Binder substitutions against an SH3b domain-containing protein

The target is an SH3b domain-containing protein from Pseudomonadota.

Target sequence: MSRFSRLPALLLAFALAWMALPSASAAPQRQMVSAAVGTLNMRTGPGQRYESHWTVSKGYPFRVIGRKGSWLHVSDFENDKAWIYRPMTNKTPHHVVKAKAVVLRRSPNARSPVVRRAAYGDVLRTLQRRGDWVKVTHEGGGTGWVARRLVWGW

Starting minibinder: MEEIKKKFDKFFEELEKEAKRTLDPELIRKLFDEEFNKNIEELSSLQKRKKIQYAQSLINKVERELQ

Backbone model:
Amino acid sequence: MSRFSRLPALLLAFALAWMALPSASAAPQRQMVSAAVGTLNMRTGPGQRYESHWTVSKGYPFRVIGRKGSWLHVSDFENDKAWIYRPMTNKTPHHVVKAKAVVLRRSPNARSPVVRRAAYGDVLRTLQRRGDWVKVTHEGGGTGWVARRLVWGW
Amino acid sequence: MEEIKKKFDKFFEELEKEAKRTLDPELIRKLFDEEFNKNIEELSSLQKRKKIQYAQSLINKVERELQ
Repeated sequence: MSRFSRLPALLLAFALAWMALPSASAAPQRQMVSAAVGTLNMRTGPGQRYESHWTVSKGYPFRVIGRKGSWLHVSDFENDKAWIYRPMTNKTPHHVVKAKAVVLRRSPNARSPVVRRAAYGDVLRTLQRRGDWVKVTHEGGGTGWVARRLVWGW
Repeated sequence: MEEIKKKFDKFFEELEKEAKRTLDPELIRKLFDEEFNKNIEELSSLQKRKKIQYAQSLINKVERELQ
């Protein structure tokens, strides 16, 4: 601790207070899950007896907003809310394309060549985050960088 | 460029109003098919399924009202 001479203790104390605030108050926002199965039901309530209005595919990312037993209350990139069965989820990070027709690029910059196109609602496996860019793999093949503002997930 | 989400949210709002006004499931299906096909190349397979499933739920609701 005392080996770091670049920041005075007073400045570090202010930085710690600032950094601690997002961590302490943002705990629910770190609770993301992805669909672990090829077809996952998004249900109206916490139980198999509740109707499923939609199904989603493997990798589909969700934000957890609540829990009852083995059921997670979740929100998706369209702000649709549902209950999903927690054992059919995992912690493999994914993004979904939330903008109209985007491209994956070879490097994390807007001038880099296009590797492939991705459609609204495509699910992307997250490999790395770098500033305003996310490195992802498309299910149909191809690995590249997409602008963070064009995707939603973790 | 307008987000596909906003486009379909607005479209479905108007479709629901038309469904209540007309109680005509064939019209609702026709209106959905026209808008869906305009955007089909911009939607993933998953999003196509979600839009179809929502439209079908609306049509089913109209059909129940006609009974």

All structures and outcomes here are computed predictions, unconfirmed by experiment.

1. Binder L46 grazes target Y60 and G121, while binder D33 and Y54 make no lasting contact. Would you keep or drop a variant with D to E at position 33, L to F at position 46 and Y to K at position 54? Keep it; predicted binding improves greatly, and it becomes the baseline. F46 nestles against target W54, Y60, F77, Y120 and G121, and binder K54 brushes target H53. The ring probably suits this aromatic patch, though no substitution is tested alone.

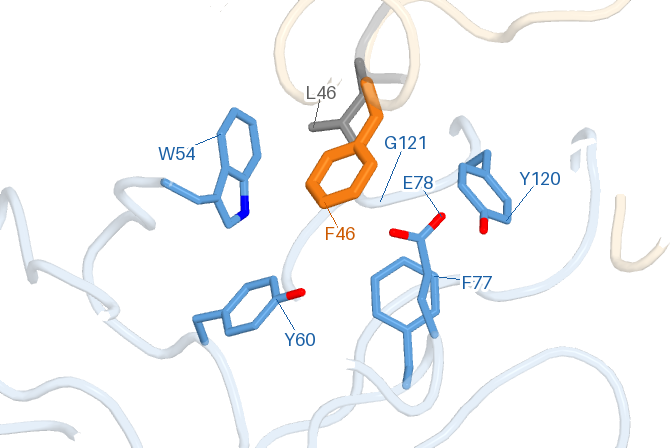
L to F at position 46, old side chain gray and new orange, with target W54, Y60, F77 and Y120 in blue. Dashes in these pictures mark polar contacts in a single prediction; the description keeps to bonds found in a majority of the models.

2. Binder F46 occupies that patch, Q47 touches target Y120, and R64 pairs with target E51. Tell me whether F to Q at position 46, Q to F at position 47 and R to V at position 64 leave binding better or worse. Far worse, as predicted. The binder cannot be placed reliably, so a neighboring ring seems no replacement for F46.

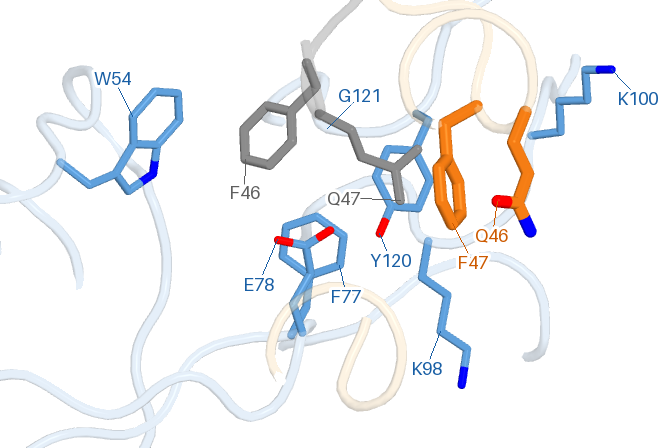
F to Q at position 46 and Q to F at position 47, near target W54 and Y120.

3. Binder F46 and R49 both touch target W54, while K61 has no regular partner. Could you tell me whether F to W at position 46, R to K at position 49 and K to R at position 61 improve affinity? No, predicted affinity drops. Binder W46 keeps the patch and adds target E78, K49 stays against target W54, and R61 forms a salt bridge with target E51. However, binder Q53 loses its hydrogen bond to the target's T55 backbone, perhaps because the larger ring nudges their shared helix.

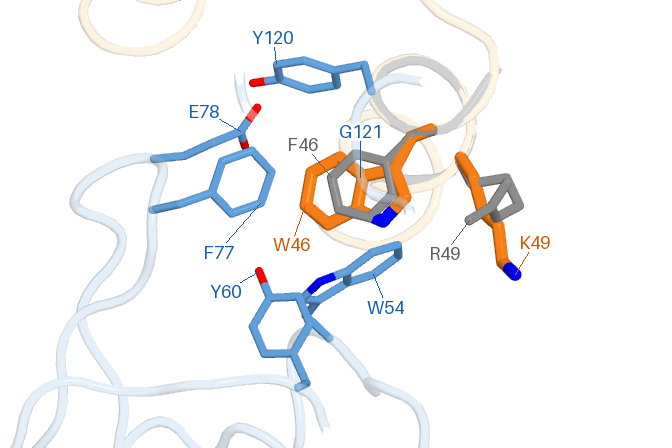
F to W at position 46 and R to K at position 49, near target W54 and F77.

4. Binder loop residue S44 touches target Y120, F46 fills the patch, and Q53 contacts target W54 and T55. Would you keep S to Y at position 44, F to K at position 46 and Q to I at position 53? Drop them; predicted binding suffers badly. No dependable arrangement emerges, plausibly in part because burying lysine's charge is costly.

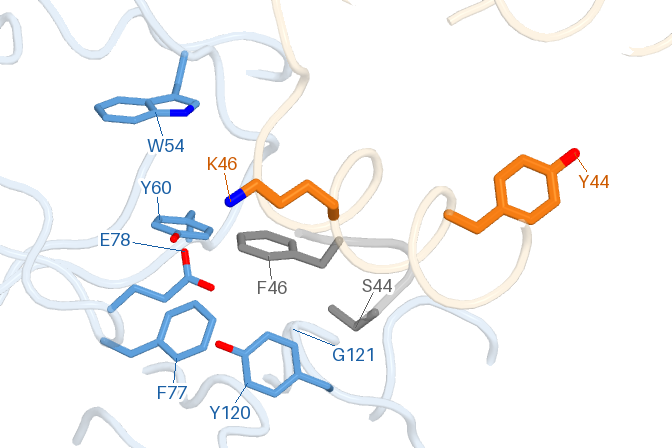
S to Y at position 44 and F to K at position 46, near target Y60 and Y120.

5. Binder F46 and Q47 share target Y120, and Q53 hydrogen-bonds to target T55. Is binding better or worse with F to N at position 46, Q to I at position 47 and Q to I at position 53? Much worse in the prediction, with placement uncertain. Asparagine likely covers the patch poorly, and isoleucine's side chain cannot hydrogen-bond.

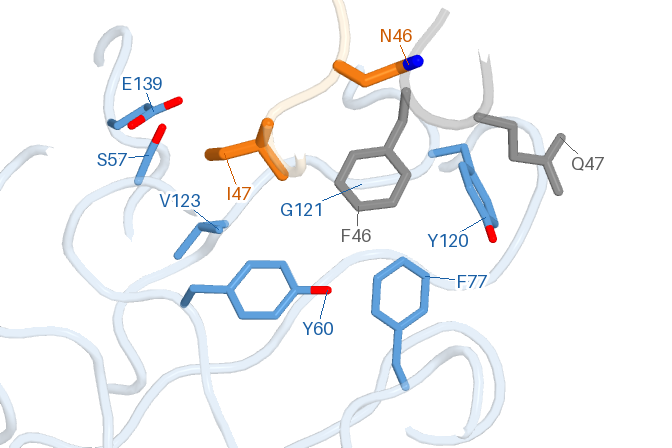
F to N at position 46 and Q to I at position 47, near target F77 and Y120.

6. Binder R49 and K50 lean on target W54, K50 also pairs with target D76, E78 and D80, and S57 touches target H53. Do R to V at position 49, K to W at position 50 and S to N at position 57 improve affinity? No, computed affinity falls sharply. The complex is poorly defined, perhaps because the acidic cluster loses a positive partner.

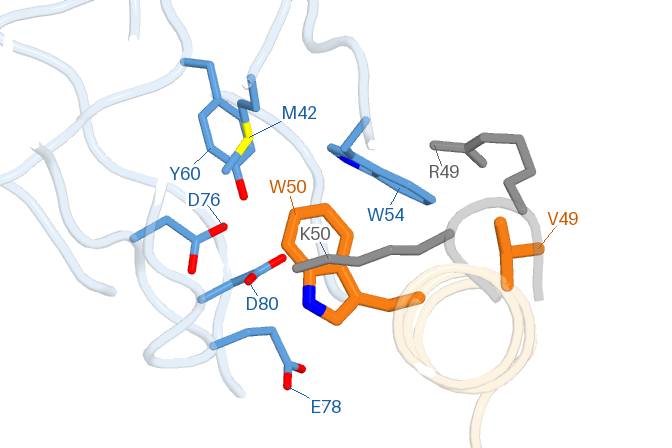
R to V at position 49 and K to W at position 50, near target W54 and D76.

7. Binder K6 and N60 have no consistent target partners. Would you keep K to E at position 6 and N to D at position 60? Either way; predicted binding hardly shifts, and the baseline stays. Neither new side chain engages the target, which probably explains the tolerance.

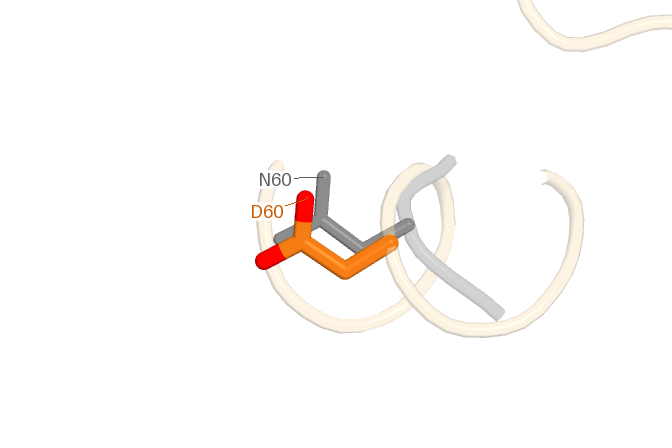
N to D at position 60, with no target residue close enough to draw.

8. Binder S44 and F46 both meet target Y120. Tell me whether S to A at position 44 and F to W at position 46 leave binding better or worse. Far worse, the prediction says, with no trustworthy placement. Both variants with tryptophan here lose ground, suggesting it is too bulky, although each carries other substitutions.

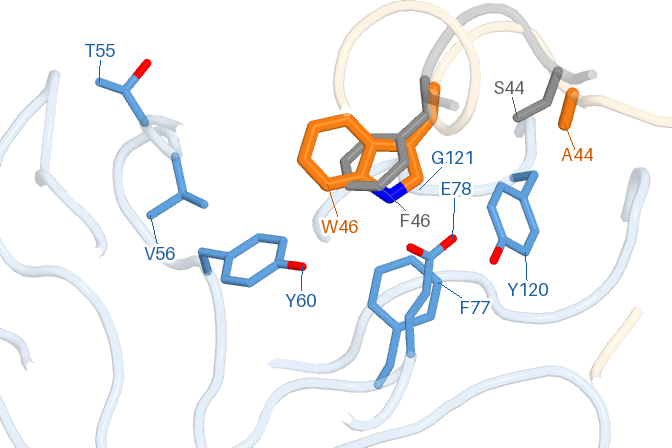
S to A at position 44 and F to W at position 46, near target Y60 and Y120.

9. Binder F46, K50 and Q53 engage the target's aromatic patch, acidic cluster and T55, respectively. Would you kindly say whether F to I at position 46, K to A at position 50 and Q to E at position 53 improve affinity? No, modelled affinity plunges. The binding geometry is unresolved; losing a ring and a positive charge while adding an acid may all contribute.

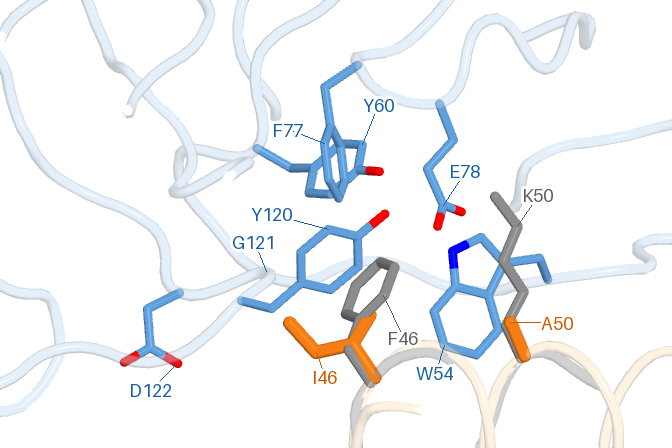
F to I at position 46 and K to A at position 50, near target W54 and E78.

10. Binder D9 lies near the similarly negative target D80, and F46 sits among the target's rings. Would you keep D to T at position 9 and F to H at position 46? Drop them; expected binding weakens greatly, and the binder's position is uncertain. Any relief of repulsion seems outweighed by putting a smaller, more polar ring in the patch.

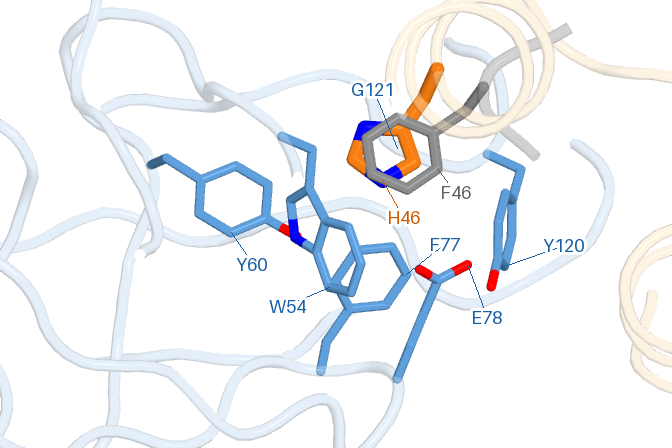
F to H at position 46, near target W54, Y60 and F77.

11. Binder F46 spans the patch, and K50 faces the target's acids. Is binding better or worse with F to L at position 46 and K to R at position 50? Far worse, by prediction. The binder shifts, and its L46 reaches only target W54 and Y120. Binder R50 pairs with target D76 and D80 and hydrogen-bonds to target Y60, while binder K5 loses its bonds to target E78 and D80. New hydrogen bonds apparently cannot offset these losses and the thinner packing.

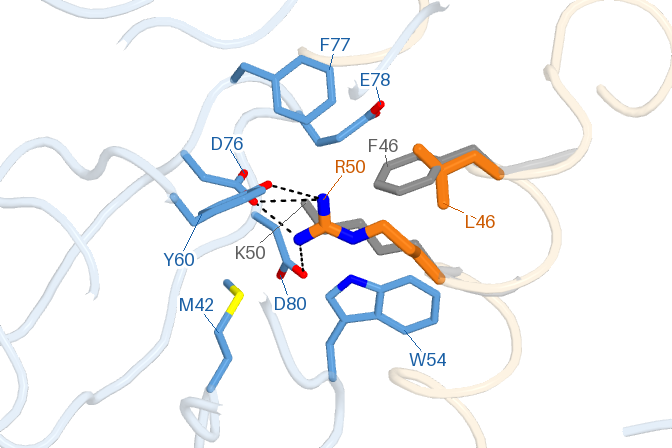
F to L at position 46 and K to R at position 50, near target W54, Y60 and D80.

12. Binder M1 touches target Y120, and K50 forms salt bridges with the acidic cluster. Do M to I at position 1 and K to Y at position 50 improve affinity? No, predicted affinity drops steeply, leaving no credible complex. Binder F46 remains, suggesting that its ring is insufficient without the nearby charge pairing.

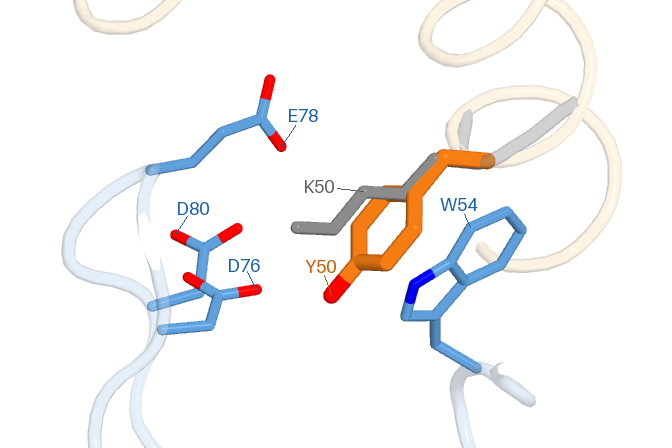
K to Y at position 50, near target D76, E78 and D80.

13. Neither K6 nor K51 of the binder regularly touches the target. Would you keep K to E at position 6 and K to N at position 51? Keep them; predicted binding improves greatly, making this the new baseline. Neither new residue engages the target. Elsewhere, binder M1 gains target K100, binder K54 gains target W54, binder R49 trades target W54 for a hydrogen bond to the T55 backbone, and binder K50 loses target D76. These contacts do not clearly explain the gain. Variant 7 also carried E6 without benefit, which hints at N51 or the combination.

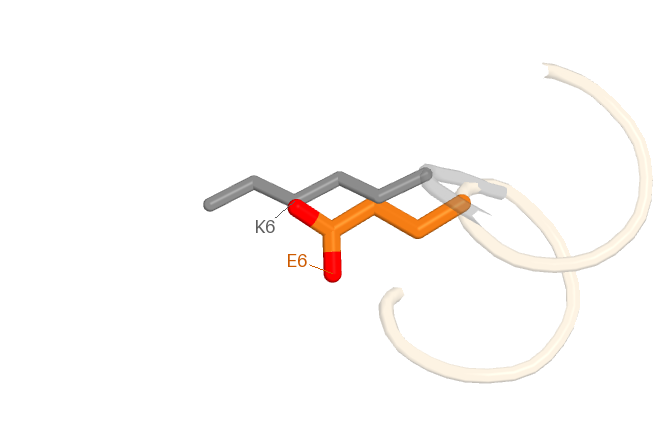
K to E at position 6, with no target residue close enough to draw.

14. Binder S44 rests against target Y120, and K50 now pairs with target E78 and D80. Tell me whether S to W at position 44 and K to I at position 50 leave binding better or worse. Much worse, as modelled, with no reliable placement. Isoleucine cannot form salt bridges, and tryptophan may crowd the loop.

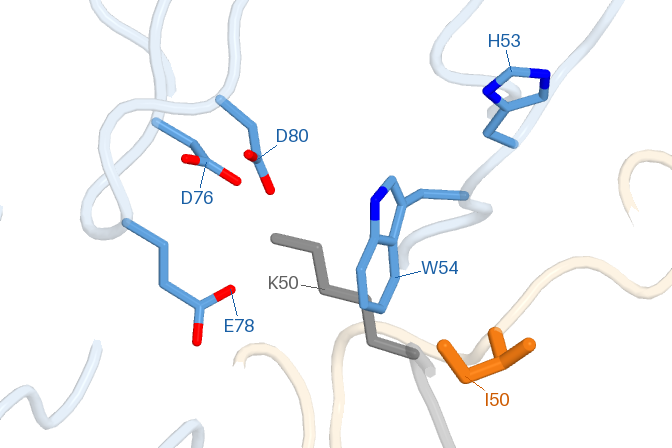
K to I at position 50, near target W54, E78 and D80.

15. Binder K5 bonds to the target's E78 backbone and D80, S44 touches target Y120, and Q53 hydrogen-bonds to target T55. Could you tell me whether K to H at position 5, S to M at position 44 and Q to M at position 53 improve affinity? No, computed affinity falls a long way. The arrangement is uncertain, possibly because polar anchors on two helices weaken together.

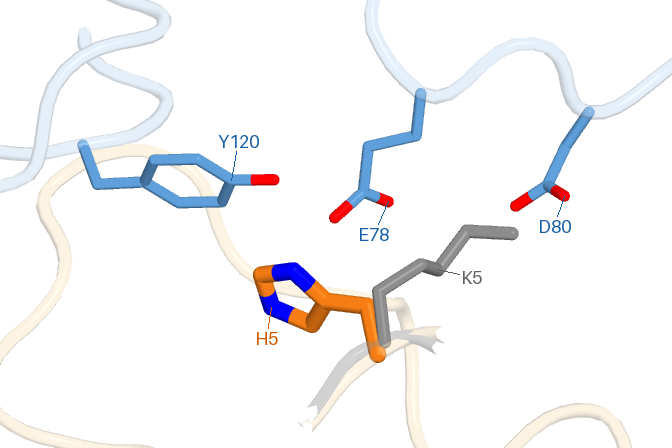
K to H at position 5, near target E78 and D80.

16. Binder K5 and R64 form salt bridges with target D80 and E51, respectively. Would you keep K to R at position 5 and R to N at position 64? Drop them; predicted binding suffers. Binder R5 retains the hydrogen bond to target E78, but both salt bridges disappear, a likely reason for the decline.

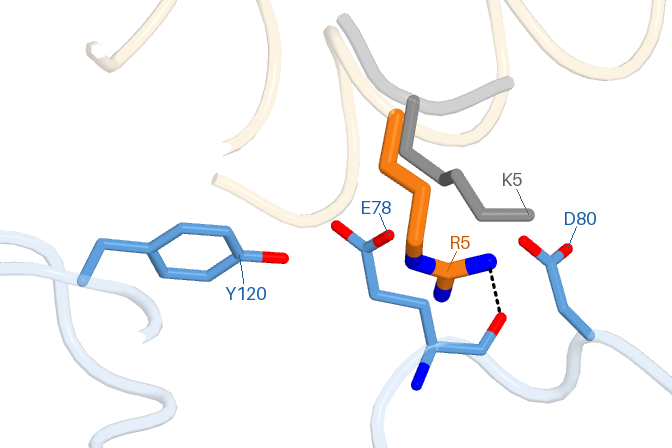
K to R at position 5, near target E78 and D80.

17. Binder F46 fills the patch, while R49 and Q53 hydrogen-bond to target T55. Is binding better or worse with F to L at position 46, R to K at position 49 and Q to Y at position 53? Far worse in the prediction. No clear binding mode appears, plausibly because aromatic packing and hydrogen bonding are both disturbed.

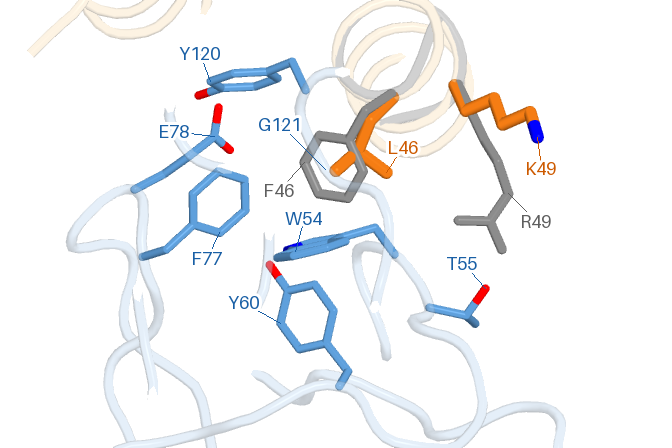
F to L at position 46 and R to K at position 49, near target W54 and T55.

18. Binder R49 and Q53 each hold the backbone and side chain of target T55. Would you kindly say whether R to K at position 49 and Q to H at position 53 improve affinity? No, predicted affinity drops heavily. Both new residues lie against target W54, and the histidine bonds to the backbone of target H53, but neither holds T55. Binder K54 and S57 also lose their contacts. Arginine and glutamine likely provide the reach and geometry this strand needs.

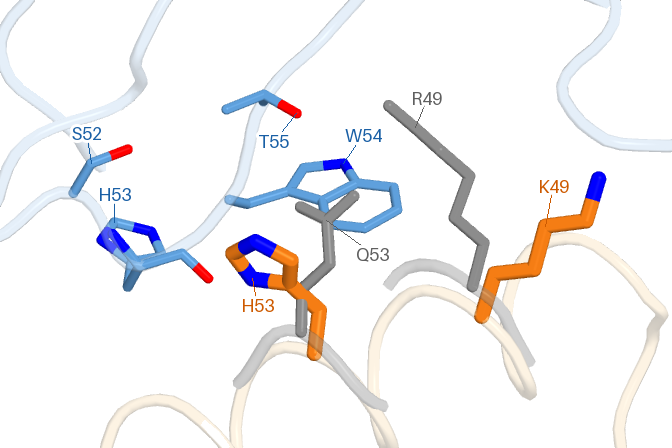
R to K at position 49 and Q to H at position 53, near target H53, W54 and T55.

The best predicted design is variant 13, far ahead of the start and with a confidently modelled interface. It carries E33, F46 and K54 from variant 1, plus E6 and N51.

Final sequence: MEEIKEKFDKFFEELEKEAKRTLDPELIRKLFEEEFNKNIEELSSFQKRKNIQKAQSLINKVERELQ

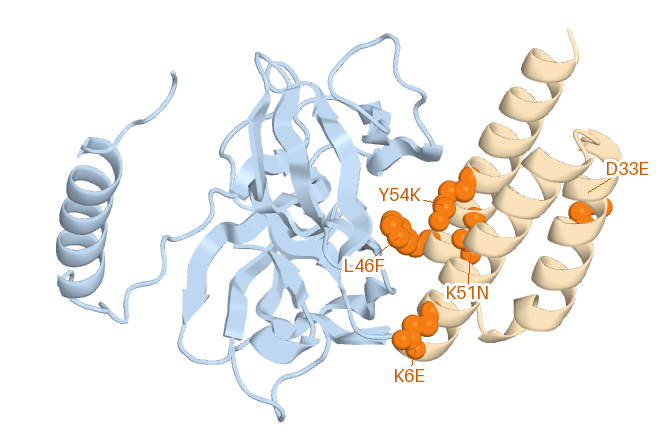
The final complex, with the target pale blue, the binder pale orange and side chains differing from the start as orange spheres.

The predictions favor an interface centered on the binder's third helix, although every variant combines substitutions, so individual roles are inferred. Phenylalanine suits position 46, against target W54, Y60, F77, Y120 and G121. Lysine suits position 50, lying along target W54 and pairing with target E78 and D80. Arginine at 49 and glutamine at 53 supply hydrogen bonds to target T55. Binder K5 and R64 add salt bridges to target D80 and E51, and a small serine at 44 fits beside target Y120.

The predictions disfavor aliphatic, polar or larger side chains at binder position 46, uncharged ones at 50, and substitutions that release target T55. Even swaps between lysine and arginine deserve caution, since preserving a charge need not preserve its contacts.